# Nanobody replacements against a RimJ/RimL family N-acetyltransferase

The target is a RimJ/RimL family protein N-acetyltransferase from Actinomycetes.

Target sequence: MSVFAQAVHALLDVVRSRAVTWGCRRLYLTSEPDNTAAHSAWTNLGFTNVPGDHNVNGVSVITDFKGPDKSRAVYELIIK

Starting nanobody, numbered sequentially along the chain: EVQLVESGGGLVQAGGSLRLSCVASGILLSDLVLAWYRQPPGNERDWVATIFRDIISYADSVKGRFTVSRDNAKNTLYLQMNSLEPEDTATYYCWDTRRKIWGQGTLVTVSS

Folding the sequences together gives this model.
């Protein structure tokens, strides 16, 4: 496992712990629709690509999620 | 045909709260990418928030003060506005992002 991957896992573990403490049940991340590296990284970390209203190259996308012309792929991690 | 009708606007003092409603007809809200926009007097429309299902995004200027929610049984989208300031004075619109359908708007005036 690379140093970068180890750092990401450690950060995510902290975020998960804080979310449990705060009673949060879901974590959300967003990326540009065509960012295939982000898609792979988030799904490998256990996030699910949230079904949106259209697809861009096989990735589900929410139109104008961050405002005009700012469509986003959204990823969700459910916390036990 | 899809229609969006906003309501709940009015005059409120700075620091106050107001809840806006957007009632949809002709389609279920759960299948829509809906947004709140606002148009201050003499200015262009500004994006406020977007909702799709349970996923919500807010403009930085309203984070922590405004909350979007939905009641699927009433096919209604809400905008809860707290800690209102005069700069929040605007006509607020509900917007169907995919179909490009605006509601008629509801005026919010925040007095100092």
């Amino acid at each position: 496992m690379s140093v970068f991957a180890q750092a990401v896992h450690a950060l995510l573990d902290v975020v998960r712990s804080r979310a449990v403490t705060w009673g949060c049940r879901r974590l959300y991340l967003t990326s540009e629709p065509d960012n295939t590296a982000a898609h792979s990284a988030w799904t490998n970390l256990g996030f699910t690509n949230v079904p949106g209203d259209h697809n861009v190259n096989g990735v589900s996308v929410i139109t104008d999620f961050k405002g005009p012309d700012k469509s986003r792929a959204v990823y969700e991690l459910i916390i036990k | 045909e899809v229609q969006l009708v906003e309501s709940g606007g009015g005059l409120v003092q700075a620091g106050g709260s107001l809840r806006l409603s957007c009632v949809a007809s002709g389609i279920l809200l759960s299948d829509l990418v809906l947004a709140w926009y606002r148009q201050p007097p003499g200015n262009e429309r500004d994006w406020v928030a977007t909702i799709f299902r349970d996923i919500i995004s807010y403009a930085d200027s309203v984070k922590g003060r405004f909350t979007v929610s939905r009641d699927n049984a009433k096919n209604t989208l809400y905008l809860q506005m707290n800690s209102l300031e005069p700069e929040d004075t605007a006509t607020y619109y509900c917007w169907d992002t995919r179909r490009k359908i605006w509601g008629q708007g509801t005026l919010v005036t925040v007095s100092s």

All structures and effects on binding described here are computed predictions, not measured results.

## 1. Mutant I55R

Problem: Sort I55R, in the binder's CDR2, into one of three predicted bins: stronger binder, weaker binder, or no change.

Solution: Weaker binder, by prediction. Binder I55 rests against target Y28, V50, I62 and F65, whereas the arginine mutant cannot be placed reliably. This largely hydrophobic patch probably accommodates a charge poorly. The starting design remains the reference, the best design so far, on which each mutant is built and judged.

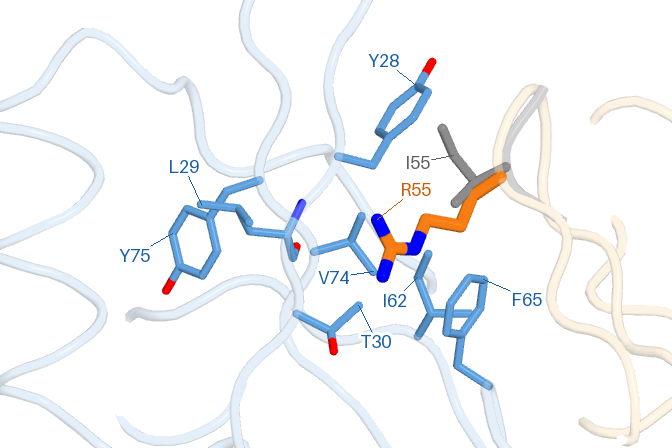
I55R laid onto the reference pose, with the old side chain gray, the new one orange and target residues, including Y28, I62 and F65, blue. In every panel, a dashed line is a polar contact in that particular model; only those that persist from model to model count as bonds in the text.

## 2. Mutant S57V

Problem: How would you describe the predicted impact of the CDR2 replacement S57V on binding?

Solution: Negligible, most likely. Binder S57 touches target F65 and hydrogen-bonds to its backbone. Valine loses that bond but lies against both F65 and K66 of the target, which may compensate.

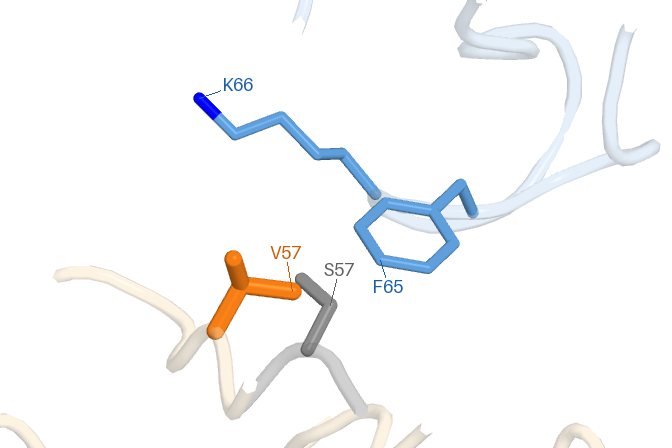
S57V beside target F65 and K66.

## 3. Mutant R53G

Problem: Is predicted binding preserved, improved, or reduced following R53G in CDR2?

Solution: Preserved. Binder R53 only grazes target P51, and glycine makes no lasting contact. In this pose, the long side chain appears to contribute little.

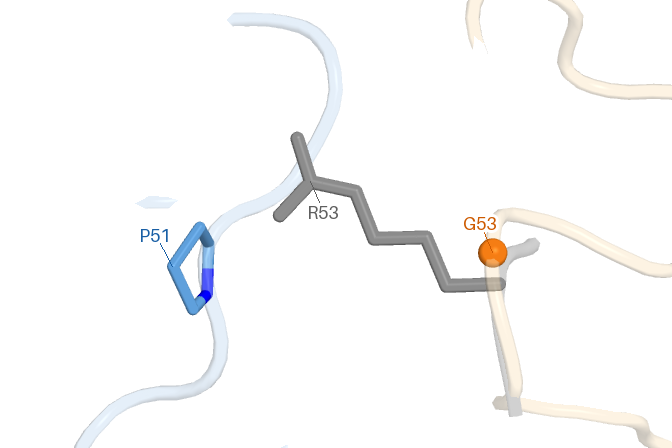
R53G beside target P51.

## 4. Mutant I56F

Problem: Does I56F, in CDR2, reduce how well the binder is expected to hold onto the target?

Solution: No, the expected hold is about the same. Binder I56 merely brushes target F65, and the larger phenylalanine finds no consistent partner. Extra hydrophobic surface presumably earns nothing unless it meets the target.

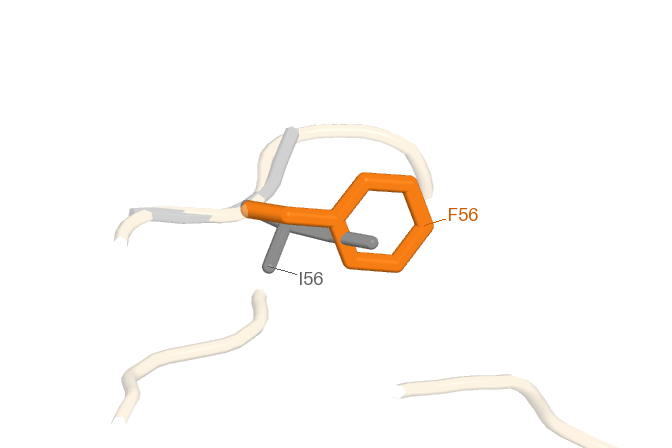
I56F with the old binder laid onto the new pose and no target residue near enough to draw.

## 5. Mutant I56P

Problem: Gain, loss or no change in modelled binding from I56P in CDR2?

Solution: No change. Proline keeps the same marginal contact with target F65 as isoleucine. Its ring restricts the backbone, but the binder seems to tolerate that here.

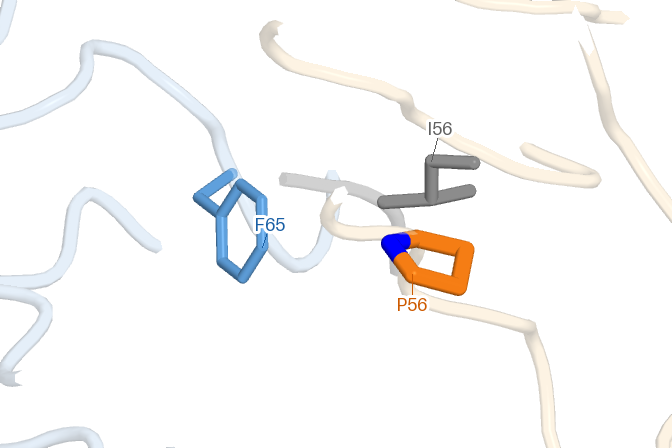
I56P beside target F65.

## 6. Mutant S57D

Problem: Determine whether predicted binding rises after S57D in CDR2.

Solution: No, it falls. Aspartate gives up serine's packing and backbone hydrogen bond with target F65, and instead forms a salt bridge with target K66. Pulling a carboxylate away from water is costly, and the new ion pair may not repay that cost.

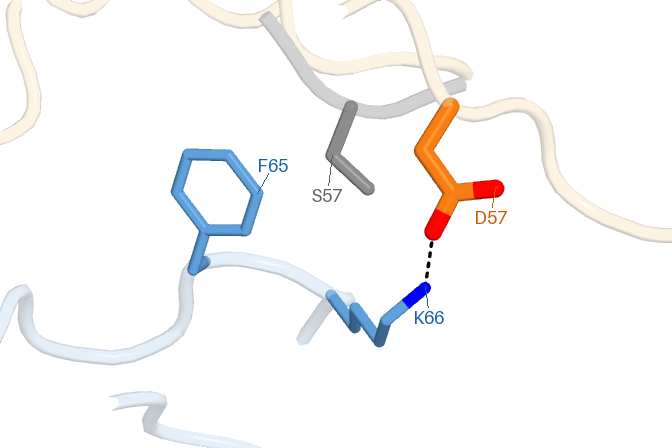
S57D beside target F65 and K66.

## 7. Mutant S57G

Problem: Is the CDR2 mutant S57G predicted to be a stronger binder, a weaker binder, or unchanged?

Solution: Unchanged. Glycine loses the hydrogen bond to target F65 and scarcely reaches that residue. Binder W47 also leaves target P68, while binder K63 approaches the similarly charged target K66. These changes look unfavorable, so the contacts do not explain the neutral result.

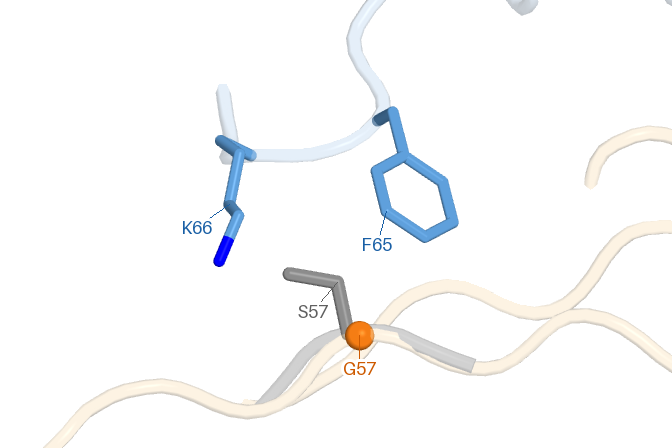
S57G beside target F65 and K66.

## 8. Mutant I56Y

Problem: What impact is I56Y, in CDR2, expected to have on binding?

Solution: Negligible, most likely. Isoleucine's faint contact with target F65 disappears, and tyrosine establishes nothing stable in its place. Binder S57 also loses its hydrogen bond to the F65 backbone, another sign that this bond is dispensable.

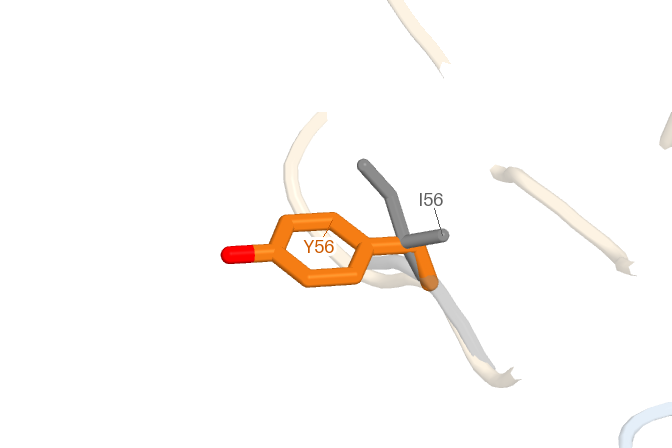
I56Y with the old binder laid onto the new pose and no target residue within drawing range.

## 9. Mutant V33A

Problem: Following V33A in CDR1, is modelled binding preserved, improved, or reduced?

Solution: Reduced. Binder V33 sits against target D53 and I62, while alanine keeps neither contact. Its single methyl group is probably too short to fill the space that branched valine occupies.

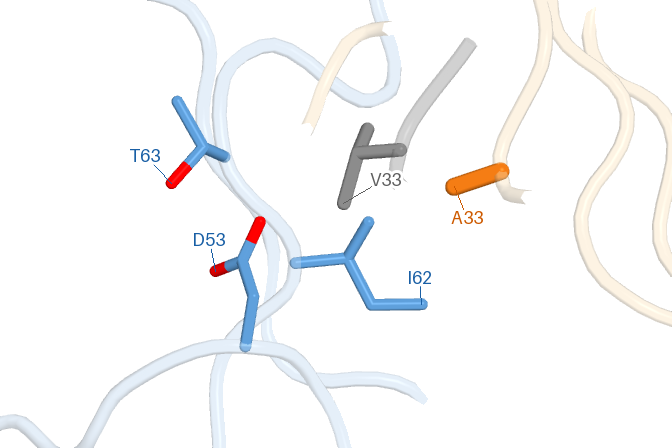
V33A beside target D53, I62 and T63.

## 10. Mutant T50A

Problem: Does T50A, in CDR2, reduce the binder's predicted hold on the target?

Solution: Yes, the predicted hold is reduced. Binder T50 contacts target F65 and hydrogen-bonds to the backbone of target D64. Alanine keeps the F65 contact but has no hydroxyl, and the missing bond plausibly explains the loss in this reference.

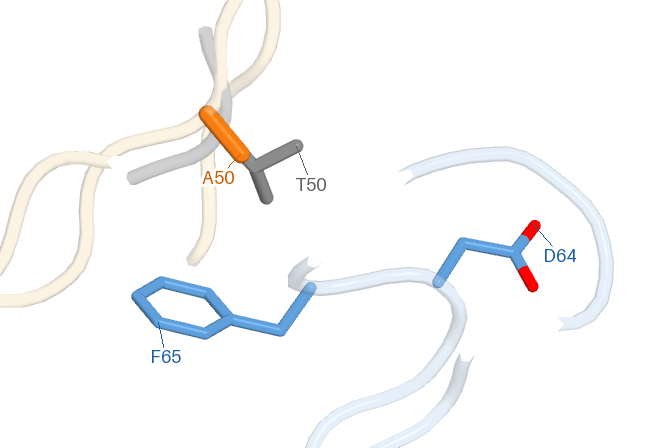
T50A beside target D64 and F65.

## 11. Mutant I56T

Problem: Gain, loss or no change in computed binding from I56T in CDR2?

Solution: No change. Threonine, like isoleucine, only skims target F65. Aromatic residues, proline and now a small polar residue all fare alike, suggesting that binder position 56 lies outside the working interface.

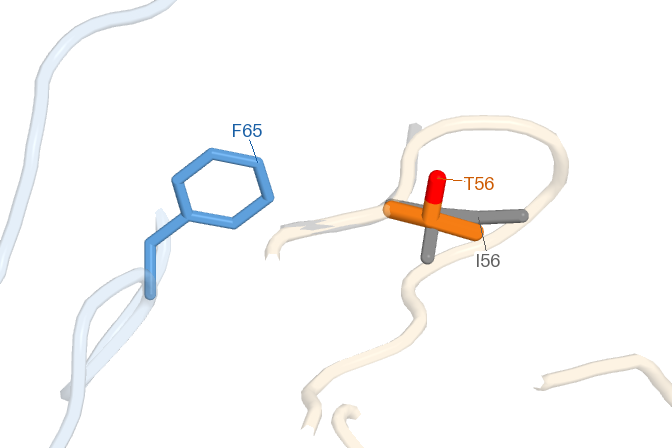
I56T beside target F65.

## 12. Mutant F52E

Problem: Determine whether modelled binding rises after F52E in CDR2.

Solution: No, it falls sharply. Binder F52 lies against target G52 and I62, but with glutamate no dependable pose emerges. Exchanging a broad nonpolar ring for a carboxylate probably removes packing and introduces a charge that is hard to bury.

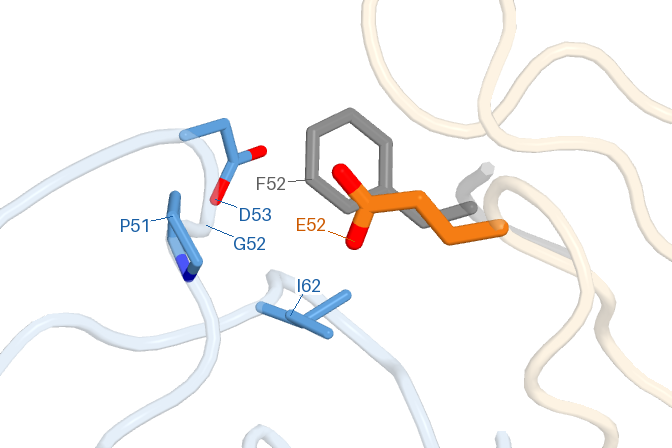
F52E with target P51, G52, D53 and I62.

## 13. Mutant F52Y

Problem: Sort F52Y, in CDR2, by its predicted effect: stronger binder, weaker binder, or no change.

Solution: Stronger binder, by prediction. Where phenylalanine meets target G52 and I62, tyrosine settles against target Y28, V50 and E76 and hydrogen-bonds to E76. It keeps an aromatic ring and adds a hydroxyl suited to a carboxylate partner, which may anchor the new arrangement.

Other contacts appear too: binder R53 meets target R26, binder D54 hydrogen-bonds to target Y28, and binder R98 reaches target G52. F52Y is carried forward as the new reference.

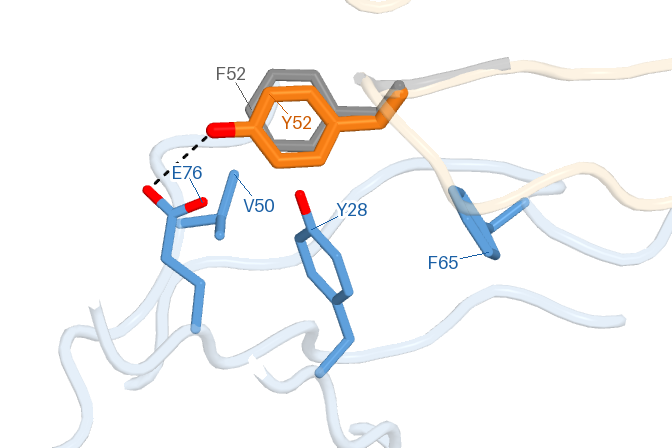
F52Y with the old binder laid onto the new pose, beside target Y28, V50, F65 and E76.

## 14. Mutant I55L

Problem: How would you describe the predicted impact on binding of adding I55L in CDR2?

Solution: Positive, most likely. In the reference, binder I55 contacts target Y28 and F65. Leucine keeps both and adds target V74. It is similarly hydrophobic but branches farther from the backbone, which may fit this patch better. The gain comes despite lost hydrogen bonds from binder D54 to target Y28 and from binder S57 to target F65. The reference becomes F52Y/I55L.

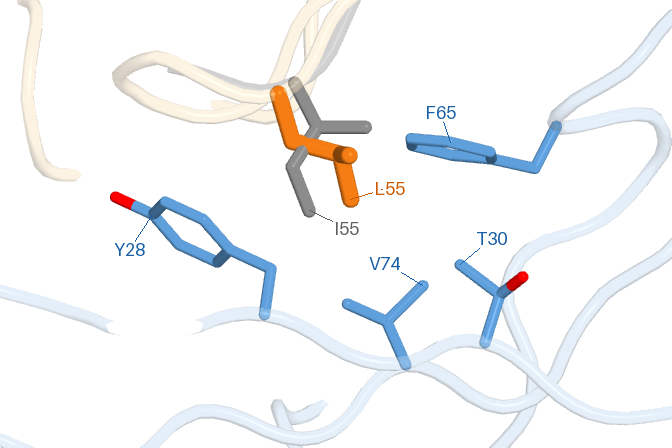
I55L beside target Y28, T30, F65 and V74.

## 15. Mutant R98T

Problem: Is predicted binding preserved, improved, or reduced following R98T in CDR3?

Solution: Reduced. Binder R98 leans on target G52, whereas the shorter threonine only grazes target D53. Binder Y52 also loses its packing and hydrogen bond with target E76, and binder S57 leaves target K66. Arginine's reach may therefore help to hold CDR2 in position.

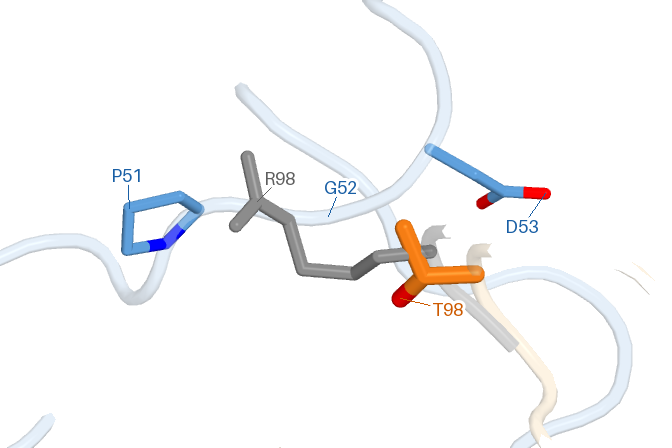
R98T beside target P51, G52 and D53.

## 16. Mutant T50A

Problem: On the F52Y/I55L reference, does the CDR2 replacement T50A reduce the expected hold on the target?

Solution: No, the expected hold is essentially unaffected. Binder T50 now hydrogen-bonds to the backbone of target F65, and alanine loses this bond while keeping the packing. However, binder W47 and S57 gain hydrogen bonds to the backbones of target D64 and F65, respectively, and binder Y52 picks up a contact with F65. Such compensation may explain the difference from mutant 10. The reference keeps T50.

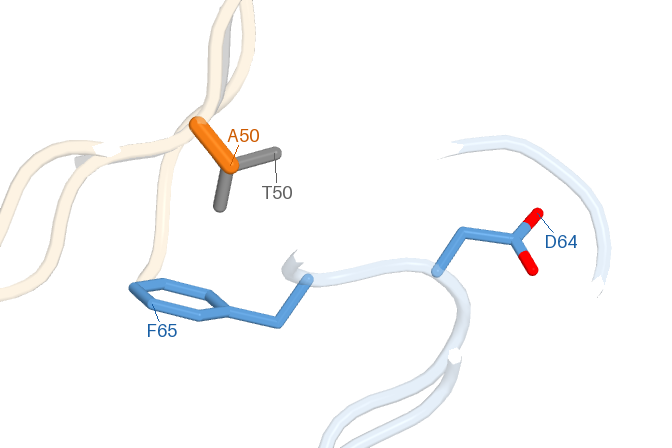
T50A with target D64 and F65.

## 17. Mutant Y52L

Problem: Gain, loss or no change in predicted binding from Y52L in CDR2?

Solution: Loss. Leucine retains target V50 and finds target F65 and V74, but gives up tyrosine's contacts with target Y28 and E76, including the hydrogen bond. Aliphatic packing alone seems unable to replace the ring and its hydroxyl.

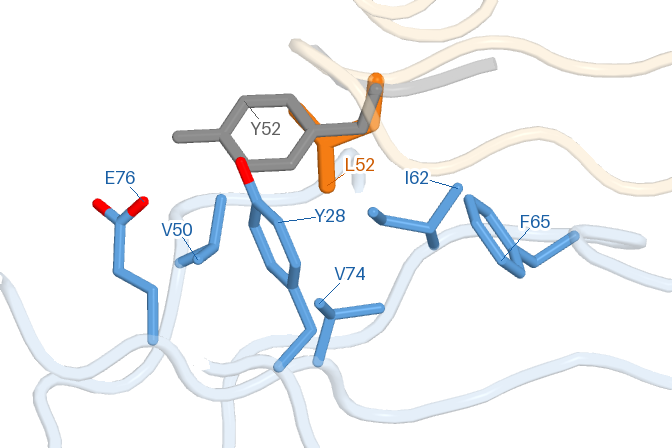
Y52L among target Y28, V50, I62, F65, V74 and E76.

## 18. Mutant S57A

Problem: Determine whether computed binding rises after S57A in CDR2.

Solution: No, it falls steeply. Binder S57 contacts target K66 in this reference, while alanine meets target F65. Binder Y52 parts from target Y28 and E76, losing its hydrogen bond, and touches target I62. A new salt bridge between binder D54 and target R26, and a contact between binder T97 and target T63, do not rescue the mutant.

Valine and glycine are tolerated at position 57 of the starting design, so serine is not a general requirement. The loss more likely reflects disruption of the Y52 arrangement, which the starting design lacks.

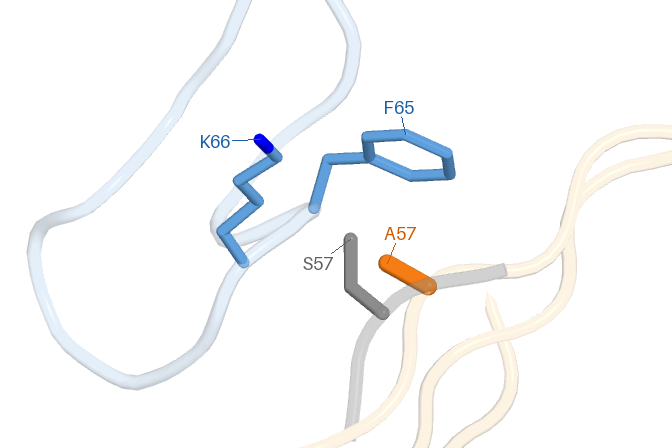
S57A beside target F65 and K66.

## What the target wants

The best design overall is F52Y/I55L. It is predicted to bind far better than the start, with moderate confidence in the modelled interface.

Final sequence: EVQLVESGGGLVQAGGSLRLSCVASGILLSDLVLAWYRQPPGNERDWVATIYRDLISYADSVKGRFTVSRDNAKNTLYLQMNSLEPEDTATYYCWDTRRKIWGQGTLVTVSS

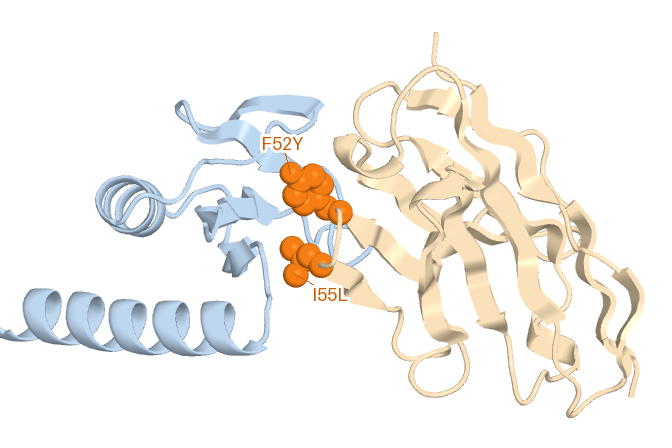
The whole final complex, with the target pale blue, the binder pale orange and the F52Y/I55L side chains as orange spheres.

The predictions favor an interface centered on the binder's CDR2. At position 52 they favor tyrosine, with its ring against target Y28 and V50 and a hydrogen bond to target E76. At position 55 they favor a hydrophobic side chain, with leucine fitting target Y28, F65 and V74.

Around this core, they favor keeping binder V33 against target I62, binder R98 against target G52 and, once Y52 and L55 are present, binder S57 against target K66. Binder T50 bonds to the target backbone, though its importance depends on context. The binder's framework W47 covers target K66, G67 and P68, and its K100 pairs with target D53, but neither is tested by replacement. Binder positions 53 and 56 appear tolerant in the starting design, although R53 forms a salt bridge with target E76 in the final one.

The predictions disfavor glutamate or leucine at binder position 52, arginine at 55, and the shorter side chains tried at 33 and 98. At 57, they disfavor aspartate in the starting design and alanine in the final one. Above all, they favor keeping binder Y52 paired with target E76, since every mutant that loses this hydrogen bond is predicted to bind more weakly.